The target was a helix-turn-helix protein from Lachnospiraceae, or possibly one domain of it.

Target sequence: MQIEKYIADKITFLCEKRDISKYRLSQLSGISQSSLGRIMAQENLPSLITLEKICAALGVTLSQLFSGR

Starting antibody Fv, with heavy chain (HC) and light chain (LC) each numbered sequentially: VH: EVQLVESGGGLVQPGGSLRLSCAASGFDLSDMSIHWVRQAPGKGLEWVASILGYDGHTYYADSVKGRFTISADTSKNTAYLQMNSLRAEDTAVYYCARLPGSMSKTGERRRSYWGQGTLVTVSS VL: DIQMTQSPSSLSASVGDRVTITCRASQSIDDNLAWYQQKPGKAPKLLIYSASSLQSGVPSRFSGSRSGTDFTLTISSLQPEDFATYYCQQYYEPPLTFGQGTKVEIK

Predicted structure:
């Protein structure tokens, strides 16, 4: 199982659950929409710092993001 | 059987106010974004305002900023559009709607639903 | 703001015809485009989301496609119930914007 796929799937699941758009996630996390798009397309593996910002925006911890792994 | 039902439309003079309601049934508003879209007679669709379910953040079209306020009361499963300082160009059928989400993969939970609309006429 | 330029503004067609409607976005919106059908006096009905995904309950004669910032709605064989006005709508970022509409009329 690819870690890029796991991260993309988990972020997508969290956004779908709460109806969070890519635009709003970008505003909340400070990560550009284009960078988020590359992460969702599994074209880019985010740094831990980037992932922490995304997790904070989604109201979860890194531990929670990886709980199914 | 998801439904959105608008109410509160009517005839109002320029400068007047109205509050539109959007009662939701068949689903819970607590995690859902709600949008208001209007259509002037014989014209196309125009987005008016959005409220996000996750954090309650709001967005407005430039044409209504400062005059309209979107809100939601999740305990009543109802969204609202407070319209102040109404102008003739605000005359339209107002729809509340769920619109597609940019991160949606599930289809069913992110399907679009529209109410039947409520007519607002601003005329002296 | 993202402008959606929809064409044509109207068209006349016969039952059985293949109909193509296009929208062009003024910037990249990924696949965040929806197509709606609206009949007189009724609310819009979602046909296509994510540029090409068919909404549940929508006939398979409707399809959507994307090439860059150009999006197409196709009706493969027009039926009597398909005479309506069609709108595209981007949901990439606020302000959410619609195309101006395409009225499909009977020939």
């Amino acid at each position: 199982m690819q870690i890029e796929k796991y991260i993309a799937d988990k972020i997508t699941f969290l956004c779908e659950k709460r109806d969070i758009s890519k635009y709003r996630l970008s505003q909340l996390s400070g990560i550009s929409q284009s960078s988020l798009g590359r992460i969702m397309a599994q074209e880019n593996l985010p740094s831990l710092i980037t992932l922490e910002k995304i997790c904070a925006a989604l109201g979860v911890t890194l531990s929670q993001l990886f709980s199914g792994r | 059987e998801v439904q959105l039902v608008e109410s509160g439309g009517g005839l109002v003079q320029p400068g007047g106010s109205l509050r539109l309601s959007c009662a939701a049934s068949g689903f819970d508003l607590s995690d859902m974004s709600i949008h208001w879209v209007r259509q002037a007679p014989g014209k196309g669709l125009e987005w008016v305002a959005s409220i996000l379910g996750y954090d309650g953040h709001t967005y407005y079209a430039d044409s209504v900023k400062g005059r309209f306020t979107i809100s939601a009361d999740t305990s009543k499963n109802t969204a609202y559009l407070q319209m102040n300082s109404l102008r003739a160009e605000d005359t339209a059928v107002y729809y509340c709607a769920r619109l597609p989400g940019s991160m949606s993969k599930t289809g069913e939970r992110r399907r679009s639903y529209w109410g039947q609309g409520t007519l607002v006429t601003v005329s002296s | 703001d993202i402008q959606m330029t929809q064409s044509p503004s109207s068209l006349s067609a016969s039952v059985g015809d293949r109909v193509t409607i296009t929208c062009r976005a003024s910037q990249s919106i990924d696949d965040n485009l929806a197509w709606y059908q609206q009949k007189p006096g009724k609310a819009p009905k979602l046909l296509i989301y994510s540029a090409s995904s068919l909404q549940s309950g929508v006939p398979s004669r409707f399809s959507g496609s994307r090439s860059g910032t150009d999006f197409t709605l196709t009706i493969s064989s027009l039926q009597p119930e398909d005479f309506a006005t069609y709108y595209c709508q981007q949901y990439y970022e606020p302000p959410l914007t619609f195309g101006q509409g395409t009225k499909v009329e009977i020939k």

Every structure here was computed rather than measured, as was every verdict on whether a mutation strengthened, weakened or preserved binding.

## Variant 1: three loops

We began with HC D31Y/G53V plus LC P94A, and the result was a far looser predicted binder than the starting design. HC Asp31, in CDR-H1, had only grazed target Lys17, Arg18 and Asp19. HC Gly53, in CDR-H2, had no lasting contact, and LC Pro94, in CDR-L3, had rested against target Tyr23. The variant could not be placed reliably on the target, so we could blame no single mutation.

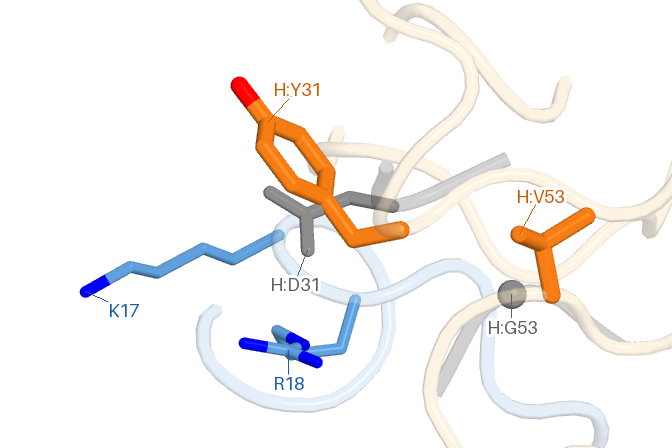
HC D31Y/G53V laid onto the earlier pose near target Lys17 and Arg18, with old side chains gray, new ones orange and target residues blue. These views use one predicted model apiece and draw its polar contacts as dashes; the text goes by what most predictions agree on, which may be fewer bonds.

## Variant 2: HC Met103

The HC M103F variant was predicted to bind about as well as the starting design. In CDR-H3, methionine had lain against target Cys15, Ser21, Lys22 and Met40. The phenyl ring kept those partners and reached Thr12, Glu16 and Ile20 too. Apparently either large hydrophobic side chain suited this patch, but we stayed with the starting design.

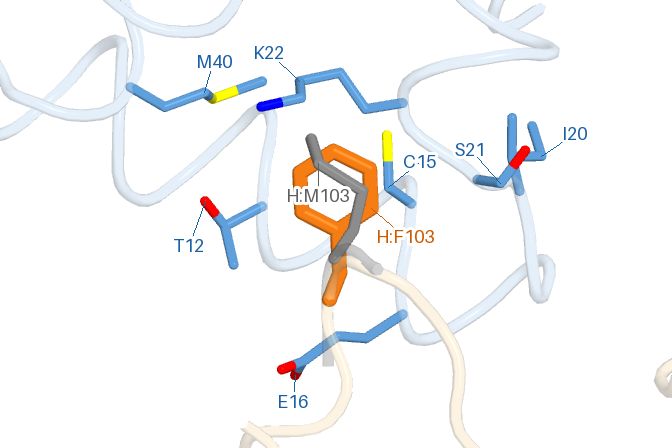
HC M103F among target Thr12, Cys15, Glu16, Ile20, Ser21, Lys22 and Met40.

## Variant 3: CDR-H1 and CDR-H3

With HC D31S/M103F/G107S, the predicted interaction benefited, and this became the best design so far. Ser31 brushed the same target residues as the aspartate, Phe103 had methionine's partners, and position 107 made no stable contact before or after. HC Lys105 actually lost its packing on target Thr12, and HC Thr106 its backbone hydrogen bond to Glu16. The contacts did not explain the gain, and M103F alone had not produced it.

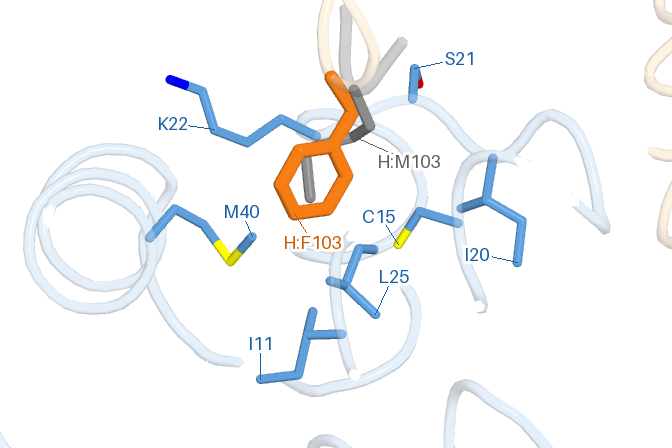
HC M103F with target Ile11, Cys15, Ile20, Ser21, Lys22, Leu25 and Met40.

## Variant 4: HC Gly101

Next came HC G101N, whose computed binding was stronger than that of the best design so far. Glycine had offered the target no consistent contact. Asparagine hydrogen-bonded to target Asp19 and packed against Ser21, both in a loop between helices. In CDR-H2, HC Tyr54 also gained packing on target Leu58 and hydrogen bonds to the backbone of Leu58 and Gly59. A small polar donor probably suited the acidic Asp19, and we carried Asn101 forward.

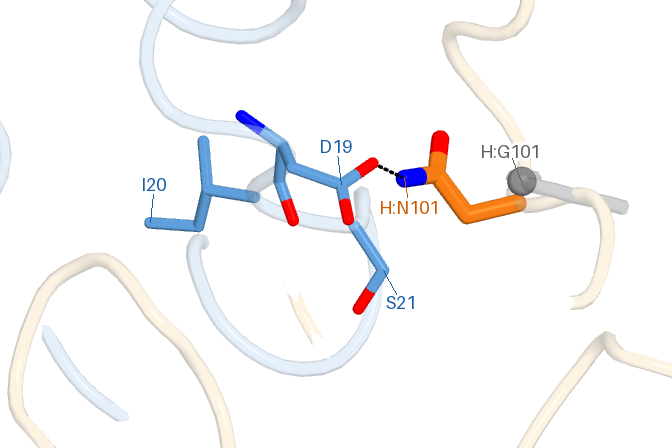
HC G101N beside target Asp19, Ile20 and Ser21.

## Variant 5: LC Asp30

We then evaluated LC D30E, in CDR-L1, and the modelled binder was about as tight as the best design so far. Both acids formed a salt bridge with target Lys22, so the extra methylene seemed to matter little. We kept aspartate.

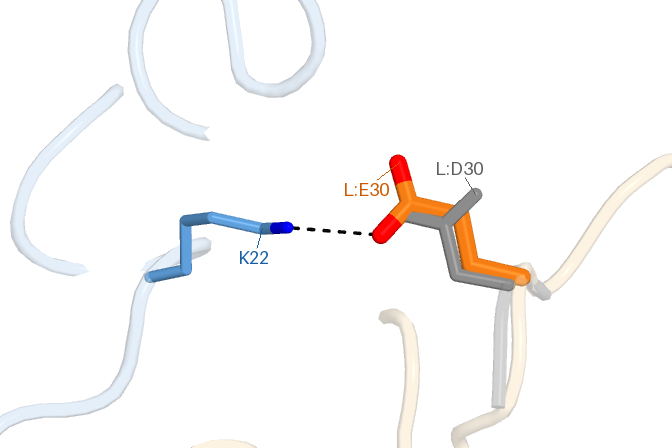
LC D30E facing target Lys22.

## Variant 6: LC Glu93

The LC E93A variant was also expected to bind about as well. In CDR-L3, alanine leaned on target Tyr23 just as glutamate had, suggesting that this contact needed only the base of the side chain. Glu93 stayed.

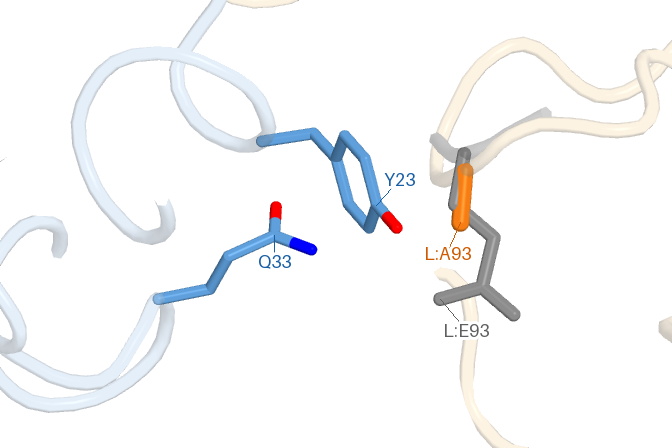
LC E93A near target Tyr23 and Gln33.

## Variant 7: HC Asp55

With HC D55N, the predicted interaction suffered. The CDR-H2 aspartate had formed a salt bridge with target Arg24, whereas asparagine merely skimmed Leu28. New contacts from HC Arg110 to target Glu16 and Lys17 did not compensate. Since the two side chains are nearly the same shape, the charge was probably what mattered, and we retained Asp55.

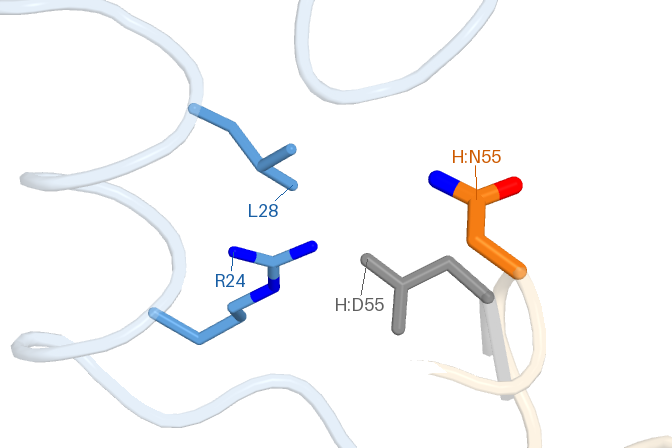
HC D55N with target Arg24 and Leu28.

## Variant 8: HC Ser31

HC S31D restored the original residue, and computed binding was on par with the best design so far. Either side chain only grazed target Lys17, Arg18 and Asp19, though HC Tyr54 lost its hydrogen bond to Gly59. We kept serine, but it seemed unnecessary for the gain in variant 3. That left G107S or a combined effect as possible explanations.

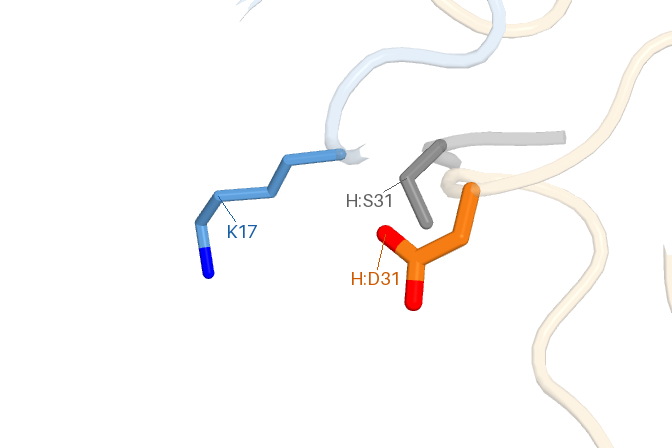
HC S31D near target Lys17.

## Variant 9: HC Asn101

HC N101L gave a looser predicted binder than the best design so far. Leucine packed against target Asp19, Ile20 and Ser21, but could not supply asparagine's hydrogen bond to Asp19. Nearby, HC Phe103 traded target Thr12 for Leu25. A greasy side chain against a carboxylate was probably a poor substitute for a polar partner, so Asn101 remained.

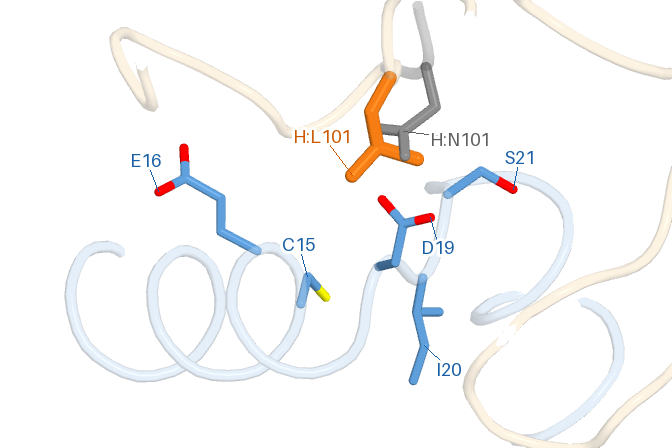
HC N101L with target Cys15, Glu16, Asp19, Ile20 and Ser21.

## Variant 10: LC Asp30 again

The LC D30A variant was modelled to bind about as well as the best design so far. The salt bridge to target Lys22 disappeared, and alanine found no other partner, although HC Ser102 now packed against that lysine. Unlike the bridge to Arg24, this one appeared dispensable. We left Asp30 in place.

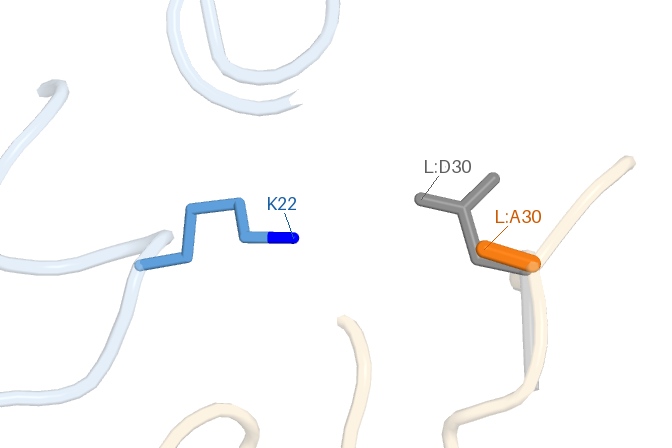
LC D30A and target Lys22.

## Variant 11: HC Pro100

With HC P100I, the predicted interaction benefited, and we adopted the mutation. Neither residue held a contact with the target, but CDR-H3 neighbours gained packing: HC Phe103 on target Leu25, HC Lys105 on Thr12 and HC Arg109 on Glu16. HC Ser33 gave up a hydrogen bond to target Asp19. Proline restricts the backbone, so replacing it may have let the loop settle more snugly.

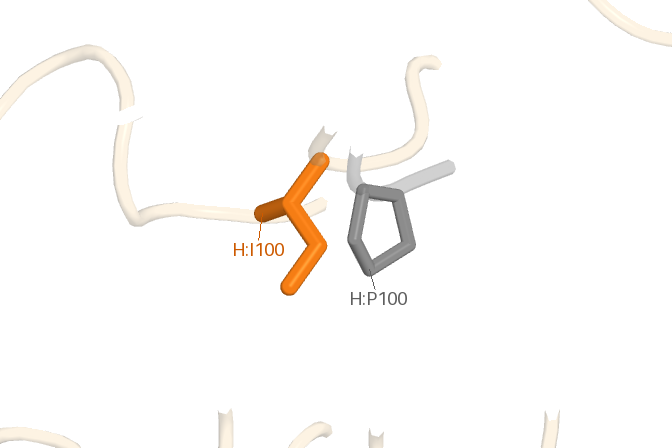
HC P100I, with no target residue close enough to be drawn.

## Variant 12: CDR-H1 and CDR-L1

We assessed HC S31D/S33D plus LC D30N, and computed binding was far weaker than that of the best design so far. HC Asp31 gained a salt bridge with target Arg18, while LC Asn30 lost the one with Lys22. HC Ser33 had hydrogen-bonded to target Asp19. Its replacement kept a backbone hydrogen bond but pressed one negative charge against another. That repulsion was the likeliest cause, since S31D and removal of the LC Asp30 charge had each been tolerated, but S33D was never tested alone. We kept none of these mutations.

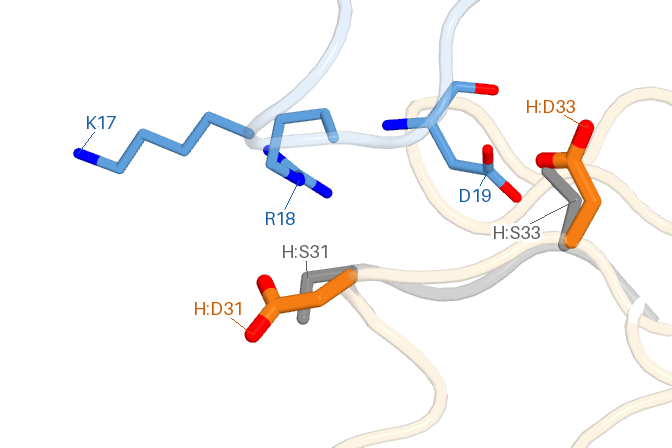
HC S31D/S33D beside target Lys17, Arg18 and Asp19.

## Variant 13: CDR-H2 and CDR-H3

HC Y54E/S102T/F103R yielded a far looser predicted binder, and we set it aside. Tyr54 had packed against target Arg18, Ile20, Leu28 and Leu58 and hydrogen-bonded to the backbone from Ala57 to Gly59. Ser102 had bonded to the backbone of target Lys22, and Phe103 had covered the patch around Cys15, Leu25 and Met40. No trustworthy complex emerged for the variant. Putting charges in place of both aromatic rings plausibly spoiled their packing, though the effects could not be separated.

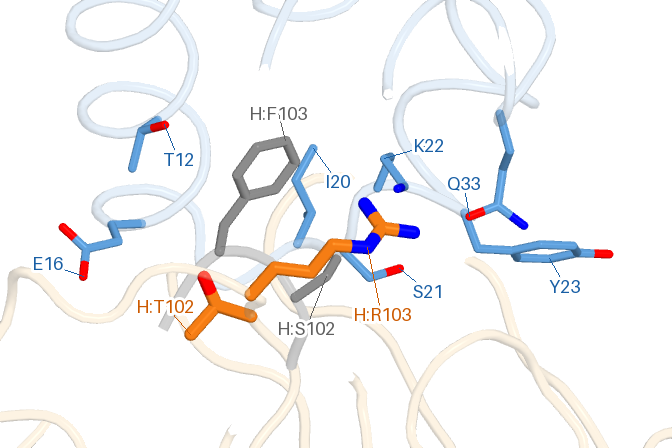
HC S102T/F103R laid onto the earlier pose near target Thr12, Glu16, Ile20, Ser21, Lys22, Tyr23 and Gln33.

## Variant 14: HC Thr106

The HC T106S variant was expected to bind about as well as the best design so far. In CDR-H3, serine preserved the backbone and side-chain hydrogen bonds to target Glu16 and lost only the packing against it. Threonine's methyl group apparently added little, though we kept it.

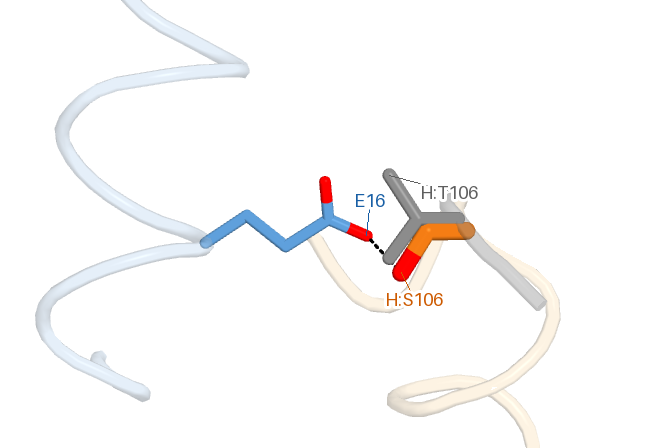
HC T106S beside target Glu16.

## Variant 15: HC Leu52

With HC L52S, the predicted interaction was essentially unaffected. The CDR-H2 leucine had rested on target Arg24, and serine fell out of contact. Elsewhere, LC Tyr92 gained a hydrogen bond to target Gln33, and HC Arg109 lost one to Glu16. Leucine's packing seemed optional, but we did not adopt the mutation.

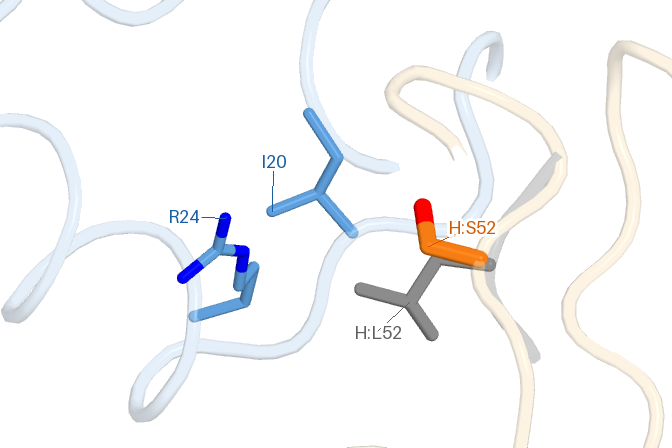
HC L52S near target Ile20 and Arg24.

## Variant 16: CDR-H3

For HC R98F/N101R/S102E, computed binding was far weaker than that of the best design so far. Arg98 had formed a salt bridge with target Asp19, which phenylalanine hardly reached. Arg101 replaced asparagine's hydrogen bond with its own bridge to Asp19, and Glu102 kept the bond to the target Lys22 backbone while adding a bridge to that lysine. So new charge pairs did not guarantee a better prediction. Losing Arg98 or crowding the loop may have been responsible, but no mutation was isolated, and none was kept.

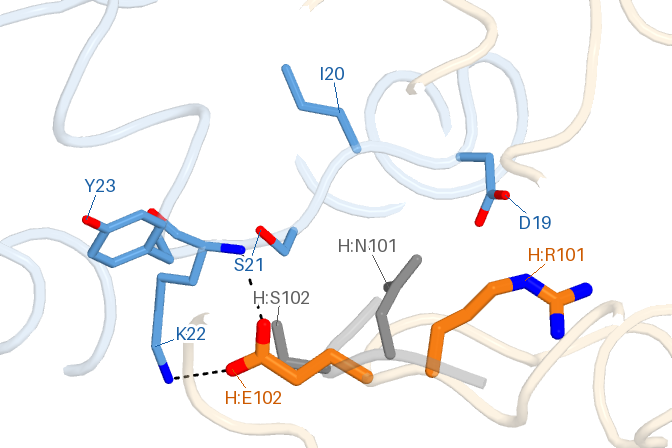
HC N101R/S102E with target Asp19, Ile20, Ser21, Lys22 and Tyr23.

## What the predictions favored

The best design overall was variant 11, carrying HC D31S/P100I/G101N/M103F/G107S with an unchanged LC. It was predicted to bind far better than the starting design, with a confidently modelled interface.

Its sequence: VH: EVQLVESGGGLVQPGGSLRLSCAASGFDLSSMSIHWVRQAPGKGLEWVASILGYDGHTYYADSVKGRFTISADTSKNTAYLQMNSLRAEDTAVYYCARLINSFSKTSERRRSYWGQGTLVTVSS VL: DIQMTQSPSSLSASVGDRVTITCRASQSIDDNLAWYQQKPGKAPKLLIYSASSLQSGVPSRFSGSRSGTDFTLTISSLQPEDFATYYCQQYYEPPLTFGQGTKVEIK

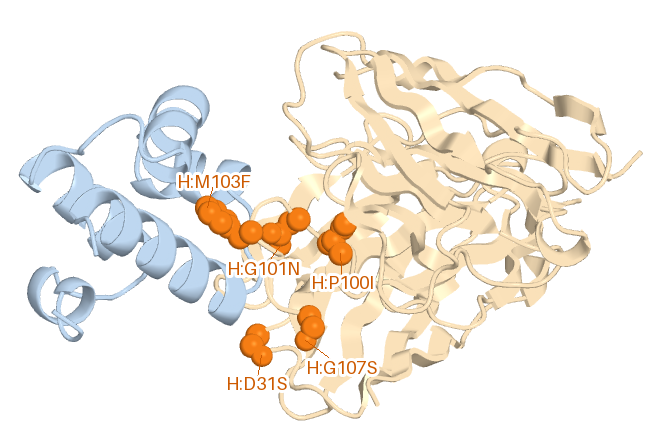
The whole final complex, with the target pale blue, the binder pale orange and side chains that differ from the start shown as orange spheres.

The predictions favored polar and basic partners around target Asp19, supplied by HC Ser33, Arg98, Asn101 and Arg109. The clearest single-mutation evidence supported asparagine at HC 101, an acid at HC 55 facing target Arg24, and isoleucine over proline at HC 100, which probably acted through loop shape.

The modelled interface also rested on aromatic HC Tyr54 near target Ile20, Leu28 and Leu58, and on a large hydrophobe at HC 103, where methionine and phenylalanine were comparable. HC 106 accepted either small hydroxyl side chain beside target Glu16. HC 31 and 52 and LC 30 and 93 tolerated the single substitutions tried.

The predictions argued against neutralizing HC Asp55 or placing leucine at HC 101. Less certainly, because these mutations came in groups, they argued against an acid at HC 33 beside target Asp19, the loss of HC Arg98, and charged side chains at HC 54 and 103.